Nanobody designs against a MarR family transcriptional regulator

The target is a MarR family DNA-binding transcriptional regulator from Bacteroidota.

Target sequence: MSEDFLIEMGYAGLTGRLKRLSDAFMYQTRDFYREHDSEIEPNWHMIFLLLQKNETMTVTEIADALQLSHPAIVKLINKMKKRGYINSNLDPKDNRRYNLVLSQKAKKELPVLEAYWEAGNKALEEMLEHNTLLLEQLEQLEARMAEADFKTRMDKLLINE

Starting nanobody, numbered sequentially along the chain: QVQLQESGGGLVQAGGSLRLSCAASGRTLSNFIVGWFRQAPGTEREFVAAIVLIIDRTYYADSVKGRFTISIDKAKNTVYLQMNSLKPEDTAVYYCAALDLSIKKAIYDYWGQGTQVTVSS

The two are predicted to dock like this:
Amino acid sequence: MSEDFLIEMGYAGLTGRLKRLSDAFMYQTRDFYREHDSEIEPNWHMIFLLLQKNETMTVTEIADALQLSHPAIVKLINKMKKRGYINSNLDPKDNRRYNLVLSQKAKKELPVLEAYWEAGNKALEEMLEHNTLLLEQLEQLEARMAEADFKTRMDKLLINE
Amino acid sequence: QVQLQESGGGLVQAGGSLRLSCAASGRTLSNFIVGWFRQAPGTEREFVAAIVLIIDRTYYADSVKGRFTISIDKAKNTVYLQMNSLKPEDTAVYYCAALDLSIKKAIYDYWGQGTQVTVSS
């Protein structure tokens, strides 16, 4: 076998390489947290930032902001609540809505957590040689997917246009 | 390896102001989080404010937001807590503490001796 078959395959290996990189970042970030005695998970980072910025949000608002499914966000929120990072309160105007806020535990830990997240930001900047080329290409791909999703584009090509 | 010395405490009337200082010696604070904590008699020590020097960000407990400001003078290696609109409930011993981000154990290992703040009605 070659050293890296996914690289050899060009476009055919692209989605595999993206998944592999995403998984590697997730695992390495989790290892960093555990080594520094932090119990948080890498995929909680954006929820911390949203709740810090907006002070209170519903699950639906978080799901919309992150472009993730409602069930995916419920699962994350439940884990964060179990570990004491999020509290929920009944909406005073609607007793069937729960407003989510960062707990006092979360607020106490934020200074350390934000230092870790900035170290991650700086590490990515260094790995990318302080340029924005990857970010620009991601933006372009996301825009193209919004115009017509991948399935639709594949269907069109099989119809032979 | 870093020593912290608080100063600036005292007696002040409600609505008044005080500025606490935390002078650090032994090491520069560049890779530290510096925080202020307080403890009133019969209570647990509570977080007041922190500054994370590497990202230049400040954090405040809800009870002091808008009234207290944490800042640093890097040349003097000194962190300040400006306390305005003081209330009797702010009465406590105030402690400066430092957390060294360059080590893997992210806890406040360095503490000053404390300075008393008393707010009379």
């Amino acid at each position: 076998m070659s050293e890296d078959f996914l690289i050899e395959m060009g476009y055919a290996g692209l989605t595999g390489r993206l998944k592999r990189l995403s998984d590697a970042f997730m695992y390495q970030t989790r290892d960093f947290y555990r080594e520094h005695d932090s119990e948080i998970e890498p995929n909680w980072h954006m929820i911390f930032l949203l709740l810090q910025k907006n002070e209170t949000m519903t699950v639906t608002e978080i799901a919309d902001a992150l472009q993730l499914s409602h069930p995916a966000i419920v699962k994350l929120i439940n884990k964060m609540k179990k570990r004491g990072y999020i509290n929920s309160n009944l909406d005073p105007k609607d007793n069937r809505r729960y407003n989510l806020v960062l707990s006092q535990k979360a607020k106490k830990e934020l200074p350390v957590l934000e230092a870790y997240w900035e170290a991650g930001n700086k590490a990515l900047e260094e790995m990318l040689e302080h340029n924005t080329l990857l970010l620009e290409q991601l933006e372009q791909l996301e825009a193209r997917m919004a115009e017509a999703d991948f399935k639709t584009r594949m269907d069109k090509l099989l119809i032979n246009e | 390896q870093v020593q912290l010395q608080e100063s600036g405490g005292g007696l002040v009337q409600a609505g008044g102001s005080l500025r606490l200082s935390c002078a650090a010696s032994g090491r520069t604070l560049s890779n530290f989080i510096v925080g202020w904590f307080r403890q009133a008699p019969g209570t647990e020590r509570e977080f007041v404010a922190a500054i994370v020097l590497i990202i230049d960000r400040t954090y405040y407990a809800d009870s002091v937001k808008g009234r207290f400001t944490i800042s640093i003078d890097k040349a003097k290696n000194t962190v300040y807590l400006q306390m305005n609109s003081l209330k009797p409930e702010d009465t406590a011993v105030y402690y400066c503490a430092a957390l060294d981000l360059s080590i893997k154990k992210a806890i406040y290992d360095y503490w000053g001796q404390g300075t008393q703040v008393t707010v009379s009605s």

All structures and binding outcomes described here are computed predictions, and none has been measured.

Step 1. Mutating the nanobody's Val52 to Tyr, Tyr59 to Val and Leu99 to Trp gives a large predicted loss. In the starting design, Val52 rests on target Pro111, Leu99 on target Val112, and Tyr59 against target Leu110, Pro111 and Glu114. The variant cannot be placed reliably. Crowding by the new rings or removal of the ring at 59 could be responsible.

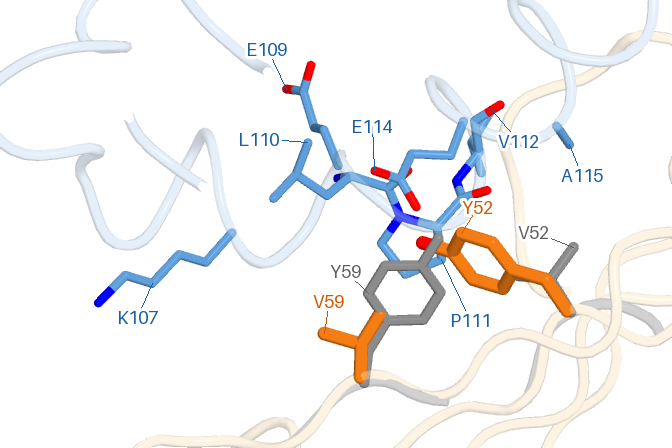
Tyr59 to Val and Val52 to Tyr, overlaid on the earlier pose near target Leu110, Pro111 and Glu114, with old side chains gray, new ones orange and target residues blue. Dashes in these pictures mark polar contacts in a single prediction; the text counts only contacts that most of the models share.

Step 2. Ile55 to His in CDR2 and Lys105 to Tyr in CDR3 also bring a large predicted loss. Ile55 lies against target Glu114 and Glu118, while Lys105 only grazes target Asp37. Both replacements put rings where aliphatic chains were, but with no dependable model of the complex, the cause is unclear.

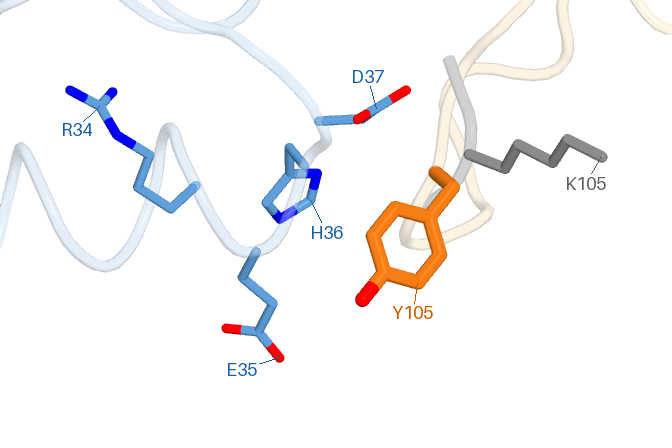
Lys105 to Tyr beside target Glu35, His36 and Asp37.

Step 3. A large predicted loss follows Leu99 to Asp and Leu101 to Ser, and no binding position emerges clearly. These CDR3 leucines cover target Val112 and Ala115, respectively. Short polar side chains would probably leave that nonpolar surface poorly covered.

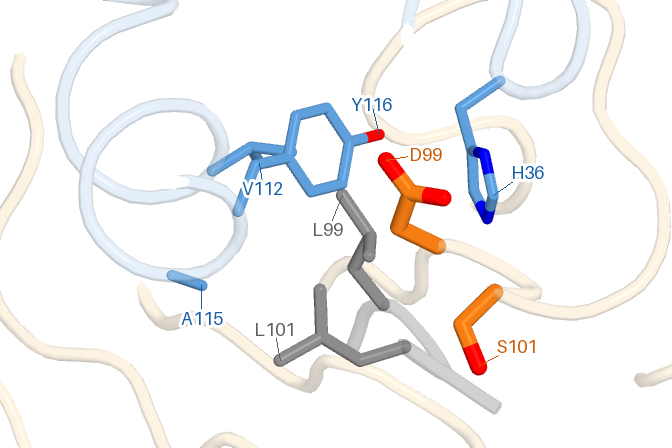
Leu99 to Asp and Leu101 to Ser near target Val112 and Ala115.

Step 4. Ile54 to Tyr and Tyr59 to Phe, both in CDR2, produce a predicted gain and become part of the current lead. Where Ile54 just brushes target Ala115, Tyr54 lies across target Ala115, Glu118 and Ala119, plausibly because small alanines leave room for a ring. Phe59 gives up the hydrogen bond to target Glu114 but still contacts it, along with Leu110 and Pro111. Nanobody Ala50 now meets target Pro111, and framework Asp62 hydrogen-bonds to target Gln104 and settles against target Lys107. The added coverage may explain the gain, though neither mutation is tested alone.

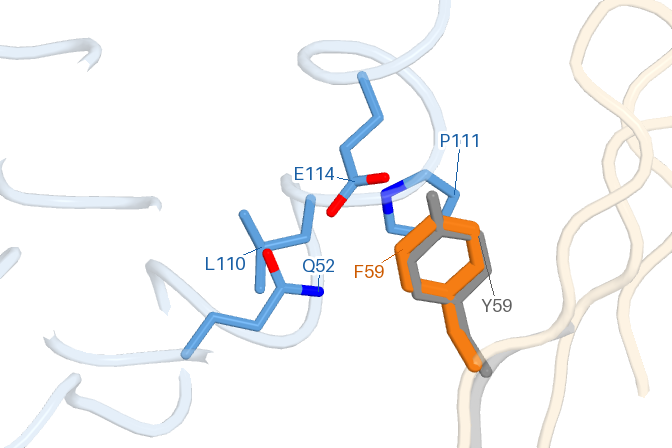
Tyr59 to Phe beside target Leu110, Pro111 and Glu114.

Step 5. With Ile55 to Val and Phe59 to Trp, the result is a predicted loss. The shorter Val55 keeps target Glu118 but no longer reaches Glu114. Trp59 retains the contacts of Phe59 and adds a hydrogen bond to target Gln52. That bond evidently does not offset the cost, which could come from the lost contact or the bulkier ring.

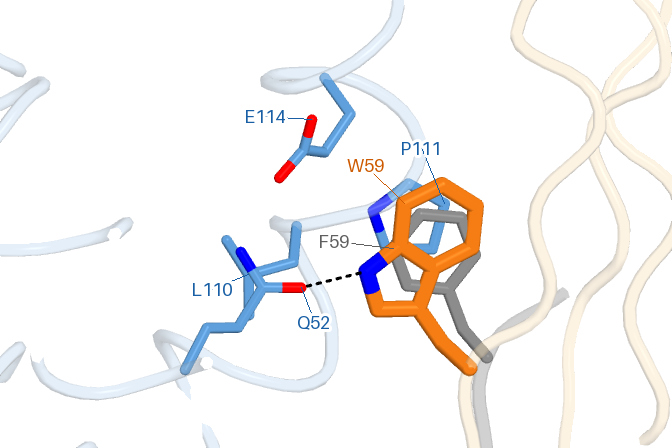
Phe59 to Trp among target Gln52, Leu110, Pro111 and Glu114.

Step 6. Combining Val52 to Phe, Phe59 to Met and Leu99 to Glu leads to a large predicted loss, with no trustworthy placement. The set adds bulk against target Pro111, removes the ring beside target Leu110 and introduces charge at the nanobody's contact with target Val112. Any of these could disrupt a close nonpolar fit.

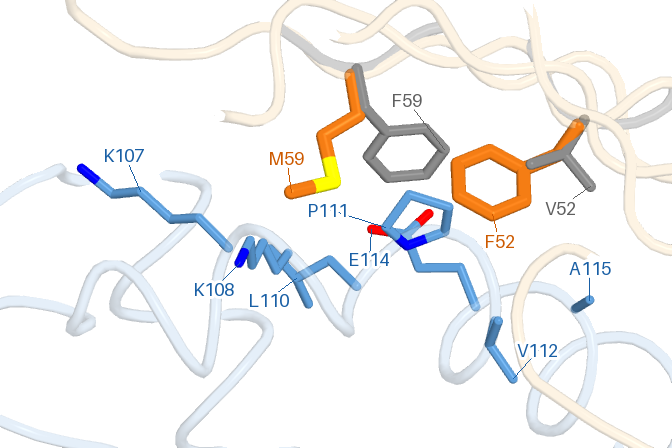
Phe59 to Met and Val52 to Phe, overlaid on the earlier pose around target Leu110, Pro111 and Glu114.

Step 7. Ile33 to Val in CDR1 and Arg57 to Lys in CDR2 yield a predicted gain, and both are carried forward. Val33 touches target Pro111 and Val112 just as Ile33 does. Lys57 preserves the salt bridge to target Glu114 and also lies against that residue, while nanobody Asp62 loses its hydrogen bond to target Gln104. These small differences do not clearly explain the gain.

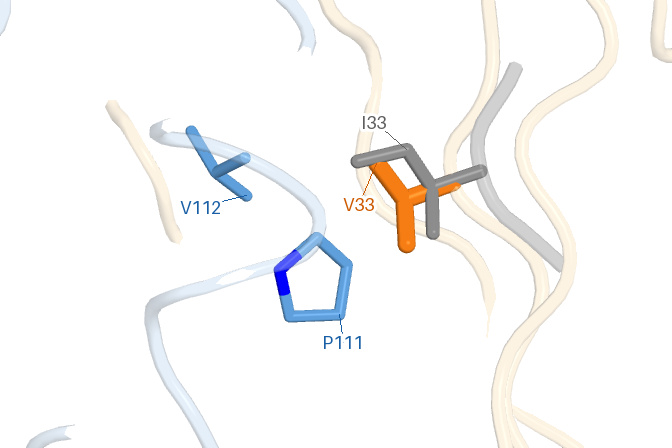
Ile33 to Val next to target Pro111 and Val112.

Step 8. Val33 to Pro, Phe59 to Leu and Leu99 to Phe amount to a large predicted loss. The original nanobody residues all meet the target's Leu110 to Val112 stretch, and the variant has no reliable pose. Every replacement is nonpolar, which suggests that shape matters as well as hydrophobicity. Proline may also distort the CDR1 backbone.

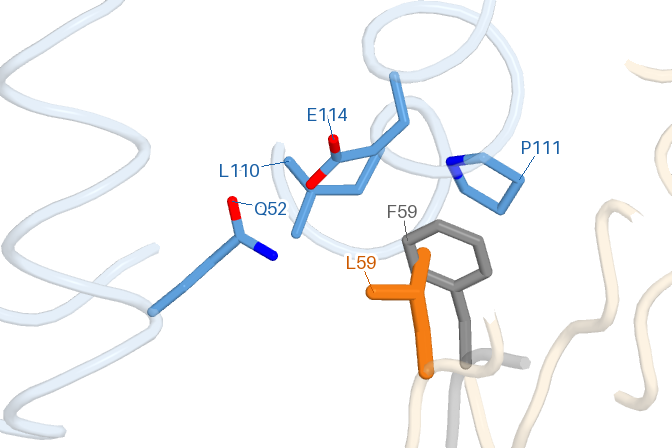
Phe59 to Leu near target Leu110, Pro111 and Glu114.

Step 9. Changing Val33 to Ser and Tyr54 to Leu causes a large predicted loss and leaves the binding position uncertain. Serine offers less nonpolar surface to target Pro111 and Val112, and leucine may not span target Ala115, Glu118 and Ala119 as the ring does. The two effects cannot be separated.

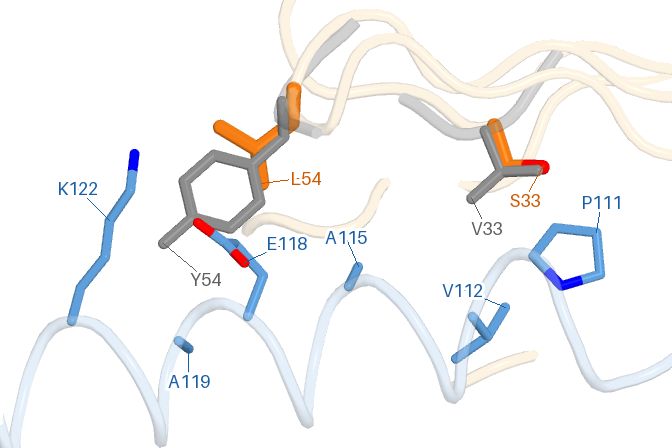
Tyr54 to Leu and Val33 to Ser, with target Pro111, Val112, Ala115, Glu118 and Ala119.

Step 10. For Val52 to Phe, Leu99 to Phe and Lys105 to Arg, the outcome is a large predicted loss. Lys105 has only glancing contact with target His36 and Asp37, and arginine keeps its charge. The likelier problem is fitting rings where Val52 and Leu99 meet target Pro111 and Val112, although no reliable model shows this.

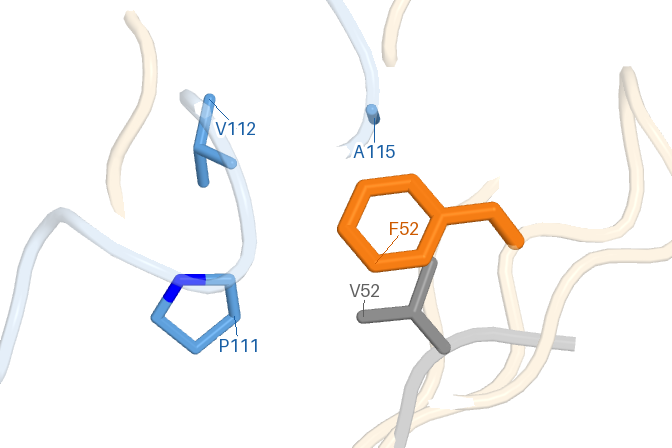
Val52 to Phe near target Pro111, Val112 and Ala115.

Step 11. Tyr54 to Ile and Phe59 to Tyr reverse step 4, at a large predicted loss. Tyr59 regains its hydrogen bond to target Glu114, but Ile54 only skims target Ala115 and loses Glu118 and Ala119. Broad coverage from position 54 appears to be worth more than that bond, though the same two positions again change together.

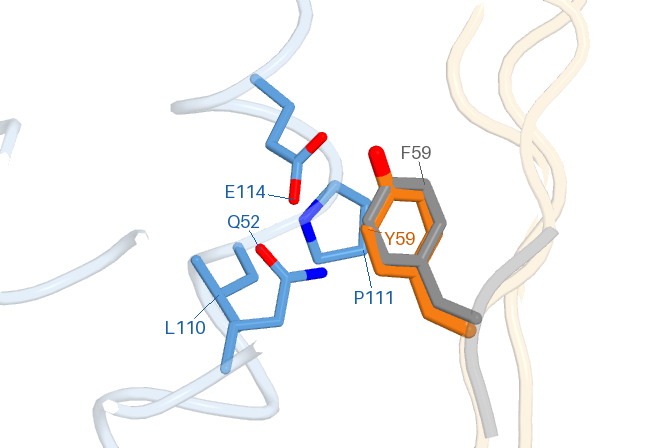
Phe59 to Tyr beside target Leu110, Pro111 and Glu114.

Step 12. A predicted gain comes from Val34 to Thr, Lys105 to Ser and Ile107 to Glu, and all three join the current lead. Nanobody positions 34 and 107 make no persistent target contact before or after. Position 105 stays marginal, grazing target His36 and Tyr116 instead of His36 and Asp37. Elsewhere, nanobody Ala106 gains a backbone-to-backbone hydrogen bond with target His36 and contact with target Val112, and framework Phe47 meets target Lys107. The benefit may therefore be indirect, perhaps through better seating of CDR3.

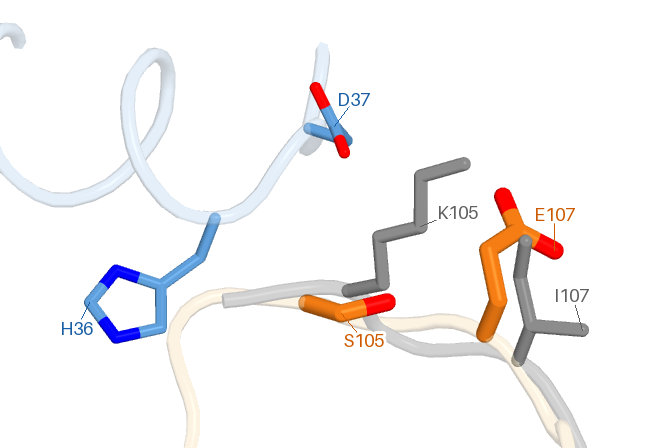
Lys105 to Ser and Ile107 to Glu near target His36 and Asp37.

Step 13. Tyr54 to Gly with Lys104 to Arg results in a large predicted loss. Arg104 keeps the lysine's contacts with target Glu35 and His36, including the salt bridge to Glu35. Gly54 loses target Ala115 and Glu118 and only brushes Lys122. Nanobody Ile55 picks up target Ala115, but nanobody Ala106 loses target Val112 and Tyr116. Removal of the ring is the likelier cause, consistent with steps 9 and 11.

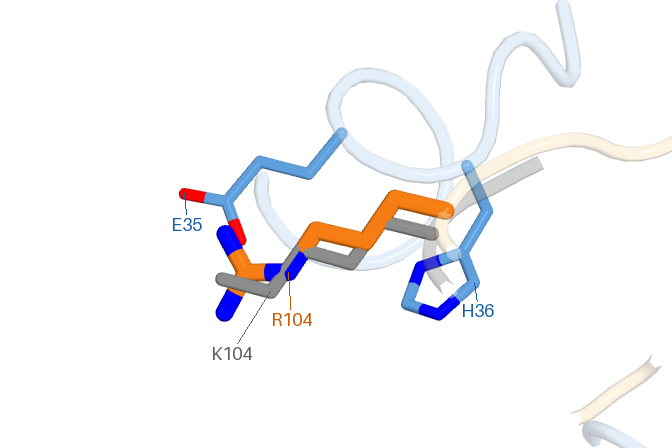
Lys104 to Arg beside target Glu35 and His36.

Step 14. Ser30 to Asp and Ala106 to Ile leave predicted binding essentially unchanged, so neither is kept. CDR1 position 30 has no lasting target contact with either residue. Ile106 retains the backbone bond to target His36 and contact with Val112, trading target Tyr116 for Ser38 and Glu109. Nanobody Glu107 also forms a salt bridge with target Lys108, without a net benefit.

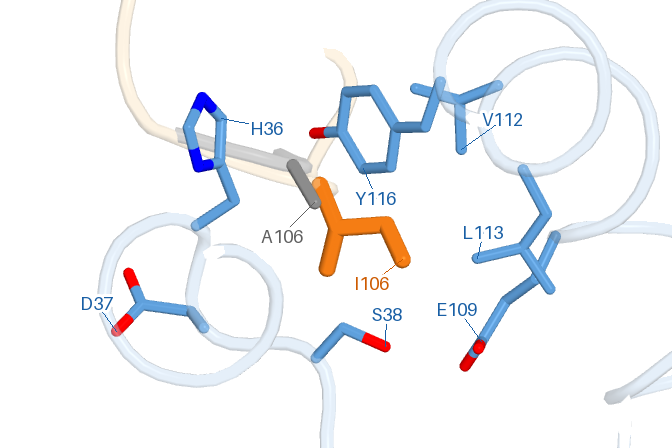
Ala106 to Ile among target His36, Ser38, Glu109, Val112 and Tyr116.

Step 15. Ala50 to Glu and Ala106 to Ser incur a large predicted loss, and the complex cannot be modelled with confidence. Nanobody Ala50 sits against target Pro111, and Ala106 against target Val112 and Tyr116. Both mutations put polar groups at nonpolar contacts, where shedding water is probably costly, especially for the charged glutamate.

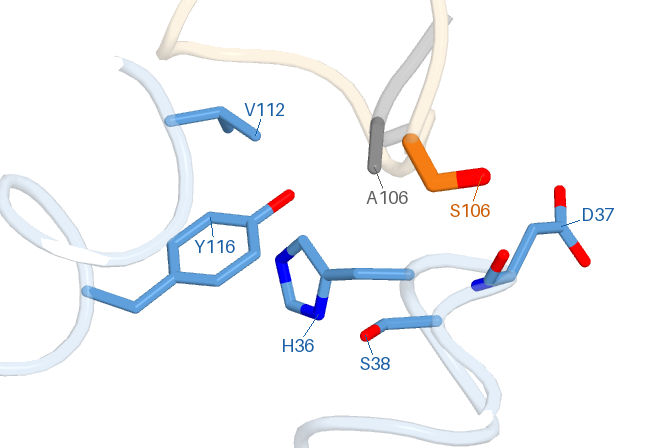
Ala106 to Ser, overlaid on the earlier pose near target His36, Val112 and Tyr116.

Step 16. There is no appreciable predicted change from Ile103 to His and Ala106 to Ile, and the current lead stands. Position 103 only grazes target His36 in either form. Ile106 keeps all the contacts of Ala106 and adds target Ser38 and Glu109, and the salt bridge from nanobody Glu107 to target Lys108 reappears. As in step 14, isoleucine seems to fit without improving the design.

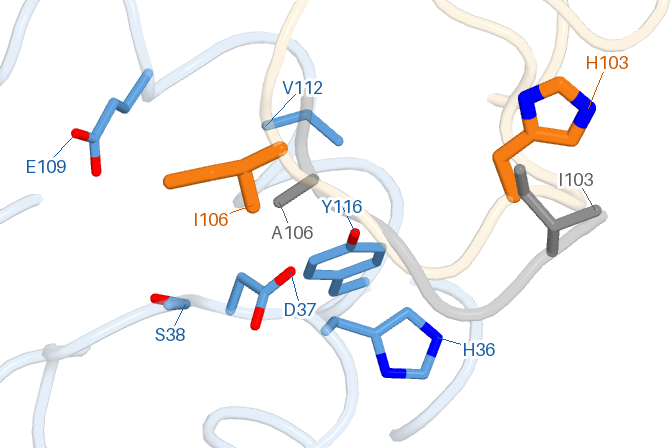
Ala106 to Ile and Ile103 to His, with target His36, Ser38, Glu109, Val112 and Tyr116.

The best design overall is the lead from step 12, which shows a large predicted gain over the start and a confidently modelled interface. It carries Ile33 to Val, Val34 to Thr, Ile54 to Tyr, Arg57 to Lys, Tyr59 to Phe, Lys105 to Ser and Ile107 to Glu.

Final sequence: QVQLQESGGGLVQAGGSLRLSCAASGRTLSNFVTGWFRQAPGTEREFVAAIVLYIDKTFYADSVKGRFTISIDKAKNTVYLQMNSLKPEDTAVYYCAALDLSIKSAEYDYWGQGTQVTVSS

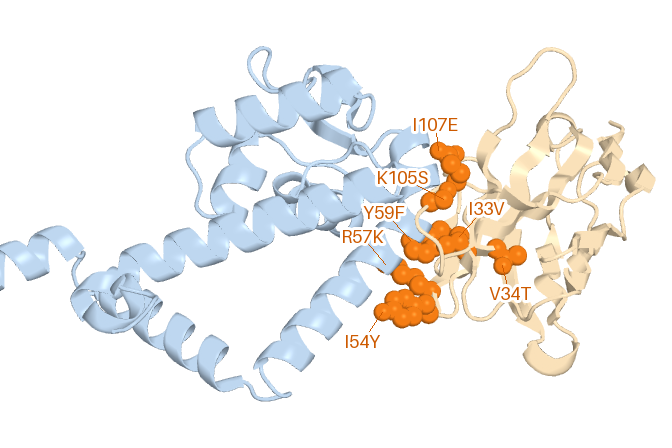
The final complex, with the target pale blue, the nanobody pale orange and side chains that differ from the start as orange spheres.

The predictions favor a close nonpolar fit along the target's helical surface from Leu110 to Glu118. Nanobody Val33, Ala50 and Val52 supply compact side chains around target Pro111, while Leu99 and Leu101 cover target Val112 and Ala115. In CDR2, the favored combination is Tyr54 over target Ala115 and Glu118, Ile55 against Glu114 and Glu118, and Phe59 against Leu110, Pro111 and Glu114.

Around that core, the modelled interface pairs complementary charges: nanobody Lys57 with target Glu114, nanobody Lys104 with target Glu35, and nanobody Asp62 with target Lys107. Framework Phe37 and Phe47 lie against target Lys108, with Phe47 also meeting Lys107. Nanobody position 106 bonds through its backbone to target His36 and accommodates either alanine or isoleucine.

The predictions argue against rings at nanobody positions 52 and 99, polar or charged residues in the nonpolar core, and giving up the aromatic side chains at 54 and 59. They also give little reason to pursue an extra hydrogen bond or salt bridge for its own sake. Because every step changes several residues, these preferences are inferences from combinations.